Designing a minibinder against YtrA

The target is the HTH-type transcriptional repressor YtrA from Planctomycetaceae.

Target sequence: MQRDSLQFQVSPTSGIPIYRQIMDQVRALIAGGKAQPGDVLPSVRQMAADLGVNMMTVSKAYAKLEAEQVVERARGKGMVIAAALPSGSIGQRQDEIRPHLEPGVVRGRQLGLSDGQILDVVKELLRDTNHE

Starting binder sequence: SVPAFRARLSGELAALIEEAAALVAQLAGLRGTEEGRRAYREISDTLAALRFFRERTFEREPYDQAQLAYVEGEFDQVQRELDAATAFIRSQ

The predicted pose of the binder on its target:
């Protein structure tokens, strides 16, 4: 390997779905600087073989990472770490999501929802996007 | 034969994708409840995983008989998930 390959491991007994463990490890490698934009992920088959897990589980993790723009397709290379990675302070990252949340808050108020009722929807969305 | 087994599984994968897509369309109308939203997301995730698998793995790599048998087992599991979603829809 021209550098150490990206290393992954899963715990079937952790209580966290395996596809989420894969996704979290990709994010941790990025945050720790061990995975950088353009770095190539193992193929679905290779990852499944390395971890001893179903290829559908790996496909789910990769598809979700792609939908979240954490990874992207690179012609001739397969799946790679996306060029436009999230960065910045917590406040800067909060500011990035503000224009995505604001229309929902405005619409919720137009429909007569209380602050608590709007917050309940957000809590439900957070729970659902973290589904196990 | 291996080529025939692969061809049959390719057909099964296409059928699973078509069925999952149809279920997503039906579940879209059931998102008024938490249960319906959960089912919608689960089958949408499965559809995305199947399409990803077809495009990035199954269509791009050779498979021997043992590997095809393993894939068939995974497709059986997906079919059971789709059957459960069908049952949920019928109960609505």
């Amino acid at each position: 390997m021209q550098r150490d390959s990206l290393q992954f491991q899963v715990s079937p007994t952790s209580g966290i779905p395996i596809y989420r463990q894969i996704m979290d490890q990709v994010r941790a490698l990025i945050a720790g600087g061990k995975a950088q934009p353009g770095d190539v992920l193992p193929s679905v088959r290779q990852m499944a073989a390395d971890l001893g897990v179903n290829m559908m589980t790996v496909s789910k993790a990769y598809a979700k990472l792609e939908a979240e723009q954490v990874v992207e397709r690179a012609r001739g290379k397969g799946m790679v770490i996306a060029a436009a990675l999230p960065s910045g302070s917590i406040g800067q990252r909060q500011d990035e999501i503000r224009p995505h949340l604001e229309p929902g808050v405005v619409r919720g108020r137009q429909l007569g929802l209380s602050d608590g009722q709007i917050l309940d929807v957000v809590k439900e969305l957070l729970r659902d996007t973290n589904h196990e | 034969s291996v080529p025939a087994f692969r061809a049959r599984l390719s057909g099964e994968l296409a059928a699973l994708i078509e069925e999952a897509a149809a279920l997503v369309a039906q579940l879209a109308g059931l998102r008024g409840t938490e249960e319906g939203r959960r089912a919608y997301r689960e089958i949408s995730d499965t559809l995305a995983a199947l399409r990803f698998f077809r495009e990035r793995t199954f269509e791009r790599e050779p498979y021997d008989q043992a590997q095809l048998a393993y894939v068939e087992g995974e497709f059986d599991q997906v079919q059971r998930e789709l059957d459960a979603a069908t049952a949920f829809i019928r109960s609505q």

All structures and binding outcomes here are computed predictions, and none has been measured.

What happens when the binder takes D45E+F53W in its second helix, with Q67A in its third? The mutant is predicted to be severely damaging. In the starting design, our baseline, D45 forms a salt bridge with target K64, F53 rests against target M55 and M56, and Q67 just grazes target R45. The mutant cannot be placed reliably on the target, so its contacts are unknown, and no single mutation can be blamed.

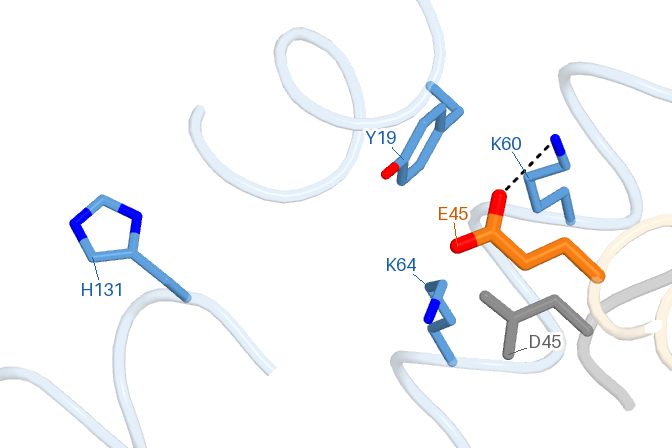
Binder D45E near target K60 and K64, with the old side chain in gray, the new one in orange and target residues in blue. Throughout, dashed lines are the polar contacts of just the one model drawn; the discussion ignores those that don't recur across predictions.

How does D45Y+T57V+V71E compare? The modelled interaction gets much weaker. Tyrosine removes the charge facing target K64, valine removes a hydroxyl beside target V44, and glutamate puts a charge near the greasy target M55. Any of these could matter, but again there is no trustworthy complex to inspect.

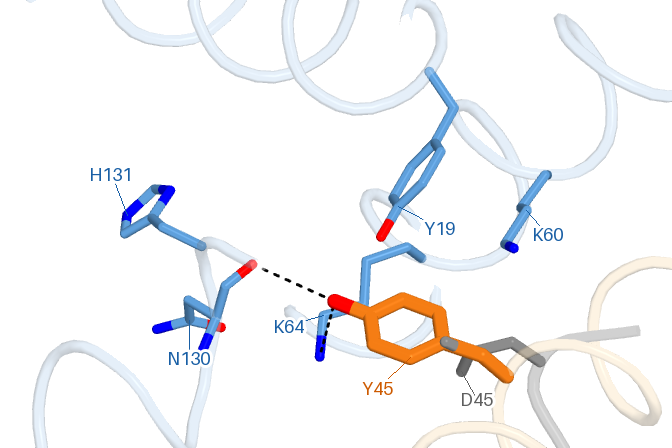
Binder D45Y near target K60 and K64.

What does F52L do on its own in the second helix? It is predicted to be tolerated, with no clear gain, so the baseline stays. The phenylalanine lies against target V44, S59, Y62, A63 and M79. Leucine no longer reaches V44 or M79, but the backbone of binder A49 and F53 now hydrogen bonds to target S59, which may offset the lost packing.

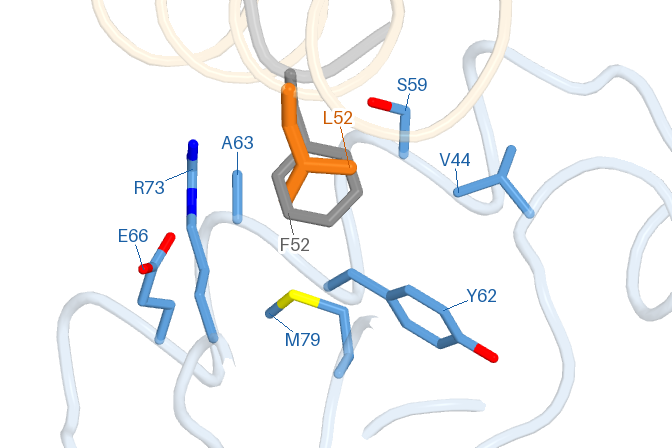
Binder F52L among target V44, S59, Y62, A63 and M79.

What about F53N+Y70F+Q77I? This combination is predicted to be highly damaging. It removes the ring lying against target M55 and M56, the tyrosine hydroxyl that bonds to the backbone of target V53 and N54, and the glutamine amide that bonds to target N54. The mutant's binding position is uncertain, and these possible losses cannot be separated.

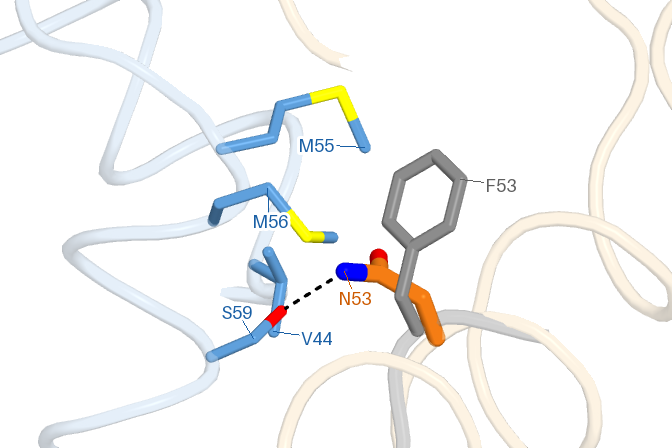
Binder F53N near target M55 and M56.

Where does T57S+Q67I+A69D take the design? The modelled interaction gets stronger, and this mutant becomes the baseline. At the end of the second helix, S57 keeps the threonine's contact with target V44. In the third, I67 settles against target R45, which glutamine only brushed, while position 69 stays clear of the target. Binder E61 loses its salt bridge to target R45. Isoleucine may suit the hydrocarbon stem of that arginine, but the credit belongs to the whole set.

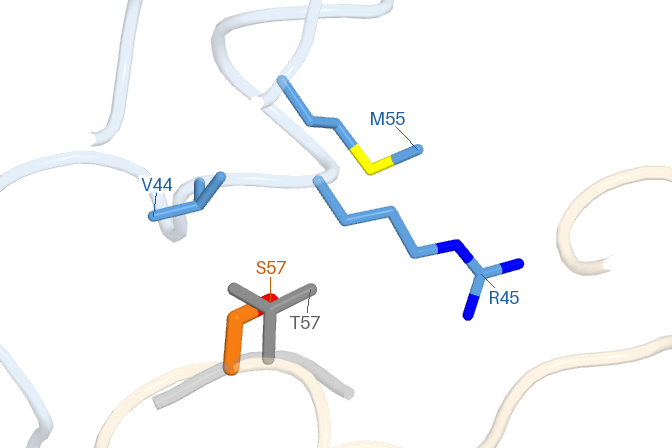
Binder T57S beside target V44, R45 and M55.

How does this baseline respond to D45E+F52W+Y63W? The modelled interaction becomes far weaker. E45 keeps the aspartate's salt bridges to target K60 and K64, W52 keeps the phenylalanine's neighbours and adds a hydrogen bond to target E66, and W63, in the loop, touches target M55 as tyrosine did. All three side chains are larger, so crowding is possible, but the contacts do not explain the drop.

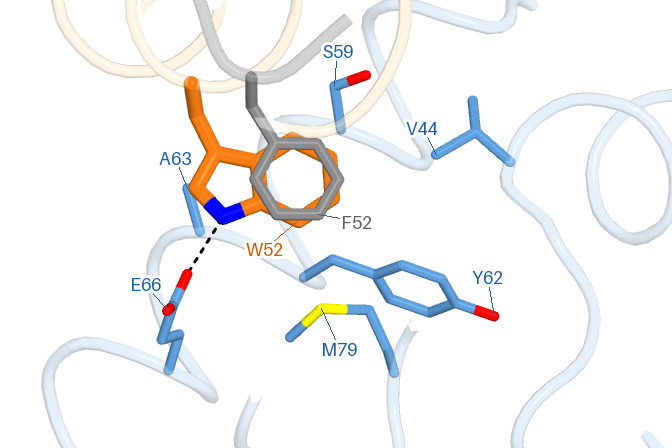
Binder F52W among target V44, Y62, A63, E66 and M79.

And F53W by itself? It is predicted to be strongly damaging. Tryptophan still lies against target M55 and M56, and the backbone at binder positions 49 and 53 gains hydrogen bonds to target S59. The contacts show no obvious defect, though the larger ring may fit poorly against the methionines. This mutation could have been enough to account for the first mutant's result.

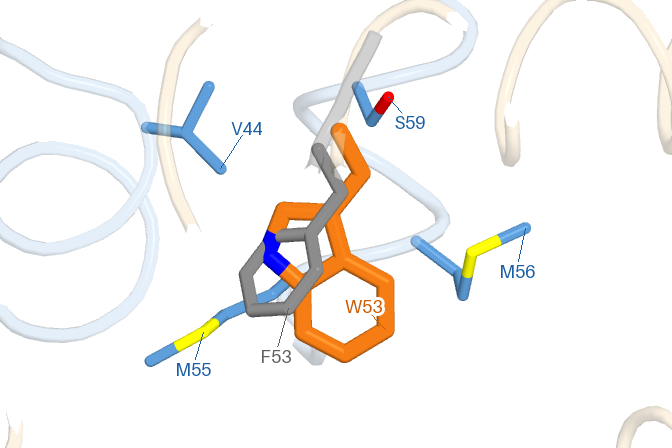
Binder F53W beside target M55, M56 and S59.

What follows from R56M, late in the second helix? The mutation is predicted to be advantageous and joins the baseline. The arginine forms a salt bridge with target E66 but also sits against the like-charged target R73. Methionine gives up the bridge and nestles against target R73, G78 and M79. Relief of repulsion and added nonpolar contact plausibly outweigh the loss. Elsewhere, binder R37 gains a salt bridge with target E124, and binder E61 a hydrogen bond to the backbone of target R45.

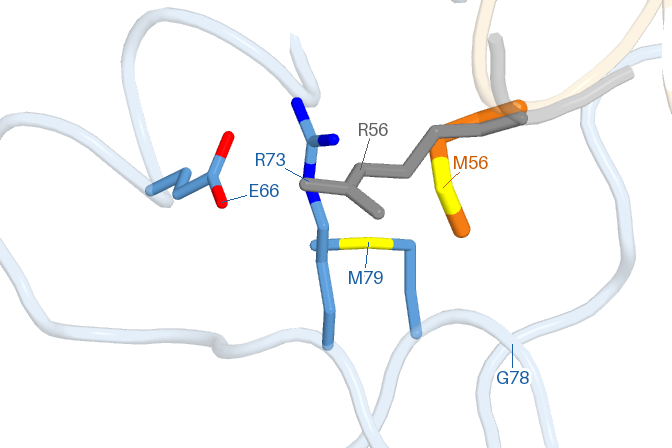
Binder R56M near target E66, R73, G78 and M79.

How does F53Y+V71L+E74A fare? The modelled interaction gets weaker. Y53 keeps the contacts with target M55 and M56 and reaches target V44, while L71, like valine, only skims target M55. The clearest change is in the third helix, where E74 lies against target N54 and accepts hydrogen bonds from the backbone of target M55 and M56. Alanine cannot make these bonds, a plausible cause, though the mutant also loses the contact of binder D45 with target K64 and the bond from binder E61 to target R45.

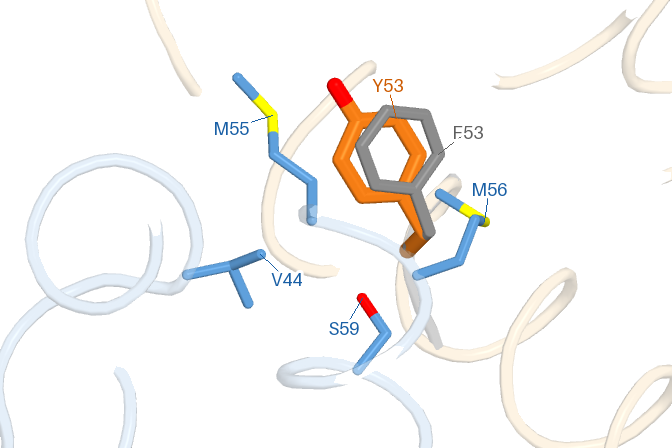
Binder F53Y beside target V44, M55 and M56.

What if the binder's new methionine is changed by M56F? That is predicted to be damaging. Phenylalanine retains the contact with target R73 but loses G78 and M79. Being hydrophobic appears insufficient here: a flexible chain can probably follow this surface where a rigid ring cannot.

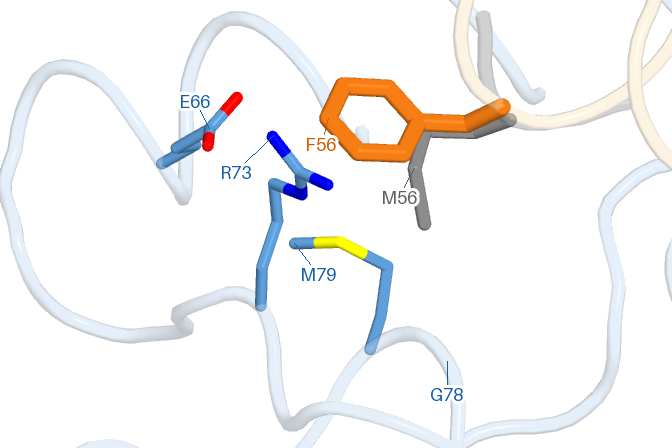
Binder M56F near target R73, G78 and M79.

What is the effect of E42H+P62E+E74W? The modelled interaction weakens sharply. Position 42 has no lasting contact either way, and E62 preserves the proline's backbone hydrogen bond to target R45. W74 still touches target N54, M55 and M56 but loses the glutamate's backbone bonds. Binder E61 trades its hydrogen bonds to target S43 and R45 for a salt bridge with R45, and binder Q77 lets go of target N54. The lost bonds may explain the result, but no mutation is isolated.

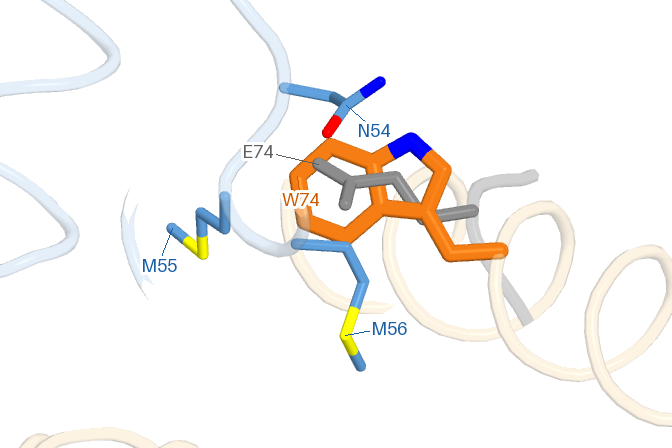
Binder E74W beside target N54, M55 and M56.

How about D45L+E74D+V78I? The set is predicted to be tolerated, and the baseline is unchanged. L45 loses the salt bridges but still lies along target K60 and K64, and reaches target Y19. The shorter D74 loses the backbone hydrogen bonds, and binder Q77 its bond to target N54, while I78 makes firmer contact with target M56 than valine did. Added nonpolar packing may compensate, so these polar contacts are not indispensable in every setting.

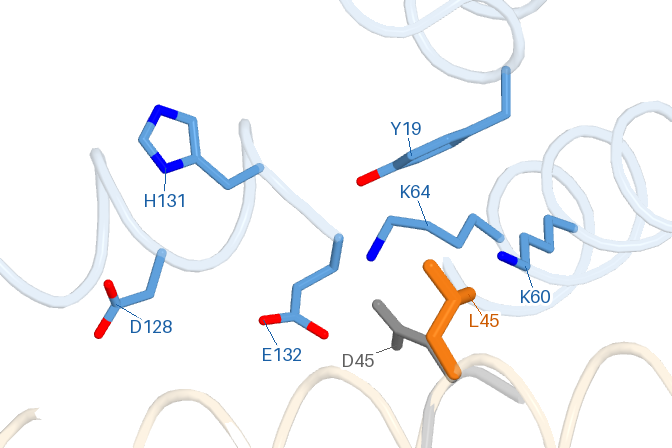
Binder D45L near target Y19, K60 and K64.

What comes of R38N+P62Q+E74W? It is predicted to be very damaging. N38 drops the arginine's faint contact with target E132, and Q62 loses the backbone bond to target R45. W74 touches target N54 and M55 without the glutamate's hydrogen bonds, and binder E61 again loses its bonds to target S43 and R45. Both E74W mutants also replace the loop proline, so either bulk at 74 or a looser loop could be responsible.

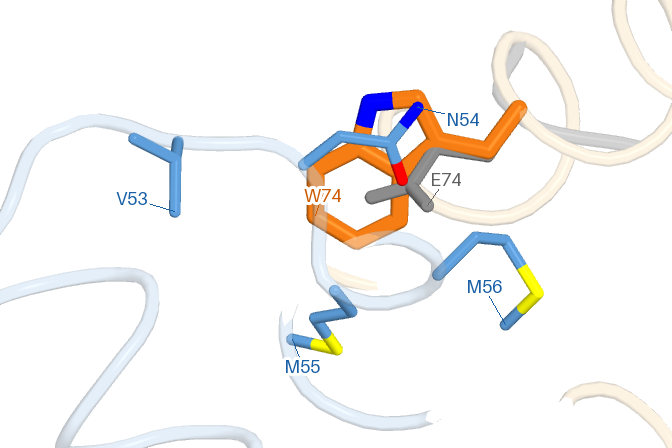
Binder E74W near target V53, N54, M55 and M56.

What does E42I change in the second helix? It is predicted to be tolerated, without displacing the baseline. Neither glutamate nor isoleucine holds a contact with the target, so the added hydrophobic surface probably has nothing to work with.

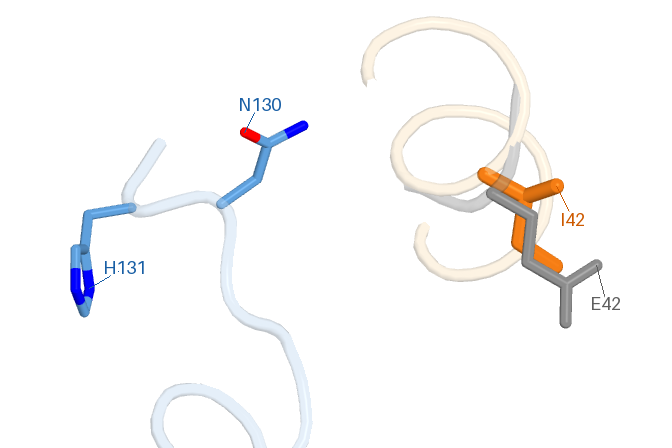
Binder E42I near target N130 and H131.

What happens with F52W alone? The modelled interaction gets weaker. Tryptophan keeps the phenylalanine's neighbours and hydrogen bonds to target E66, but binder R37 loses its salt bridge to target E124. Perhaps the bigger ring shifts the helix, costing more than the new bond returns.

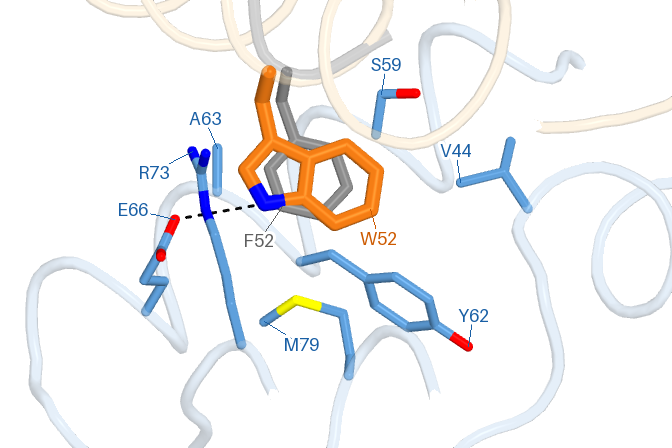
Binder F52W among target V44, Y62, E66, R73 and M79.

And E42S? The modelled interaction stays about the same, and the mutation is not kept. Serine, like glutamate, stays out of touch with the target, and a new contact between binder Y63 and target M55 brings no clear benefit. Position 42 seems to contribute little.

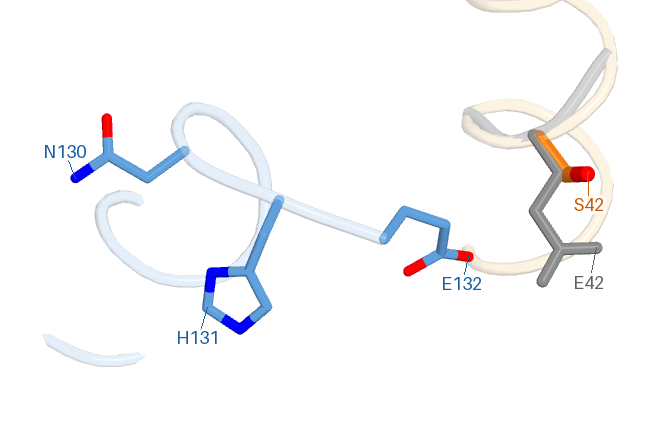
Binder E42S near target N130, H131 and E132.

How does R38Q+F52N+I67Y turn out? It is predicted to be damaging. Q38 loses the slight contact with target E132, and Y67 keeps target R45 while adding target M55. N52 replaces the ring's broad packing with hydrogen bonds to target S59 and R73. Elsewhere, the binder gains backbone bonds to target S59 and a salt bridge from D64 to target R45, but Q77 loses its bond to target N54. The new polar contacts probably cannot replace a nonpolar side chain at 52, though the other mutations may contribute.

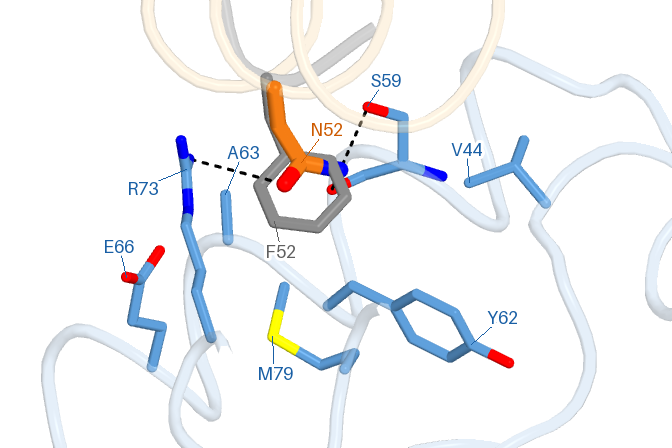
Binder F52N among target V44, S59, Y62, R73 and M79.

The best design overall carries R56M+T57S+Q67I+A69D. Its predicted interaction is far stronger than that of the starting design, and its interface is modelled with confidence.

Final binder sequence: SVPAFRARLSGELAALIEEAAALVAQLAGLRGTEEGRRAYREISDTLAALRFFREMSFEREPYDQAILDYVEGEFDQVQRELDAATAFIRSQ

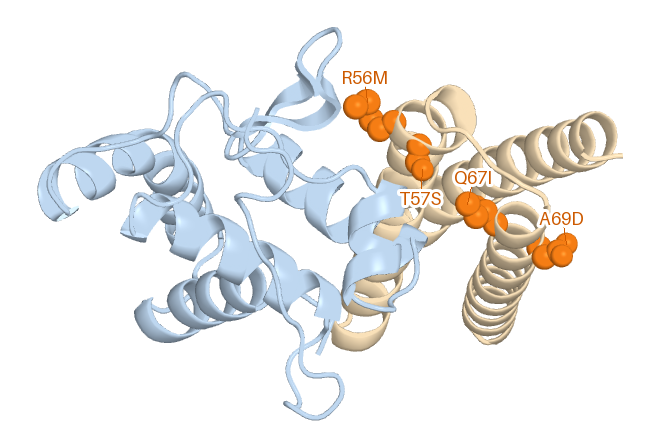
The final complex, with the target in pale blue, the binder in pale orange and the side chains that differ from the start as orange spheres.

The predictions favor a nonpolar core of moderate size on the binder's second helix. Position 52 suits phenylalanine or leucine against target S59, Y62 and A63. Position 53 does best as phenylalanine against target M55 and M56, and position 56 as a flexible, uncharged methionine against target R73, G78 and M79. Binder S57 beside target V44 and I67 against target R45 are favored as part of a set with D69.

Around that core, the predictions support keeping E61 and P62 by target S43 and R45, and Y70, E74 and Q77 as hydrogen bond partners for the stretch from target N54 to M56, although none was tested alone. Binder D45 complements target K60 and K64, but leucine there is tolerated alongside D74 and I78, and position 42 is permissive. The predictions disfavor tryptophan at 52 or 53, arginine or phenylalanine at 56, and combinations that make 52 or 53 an asparagine or pair tryptophan at 74 with loss of the loop proline.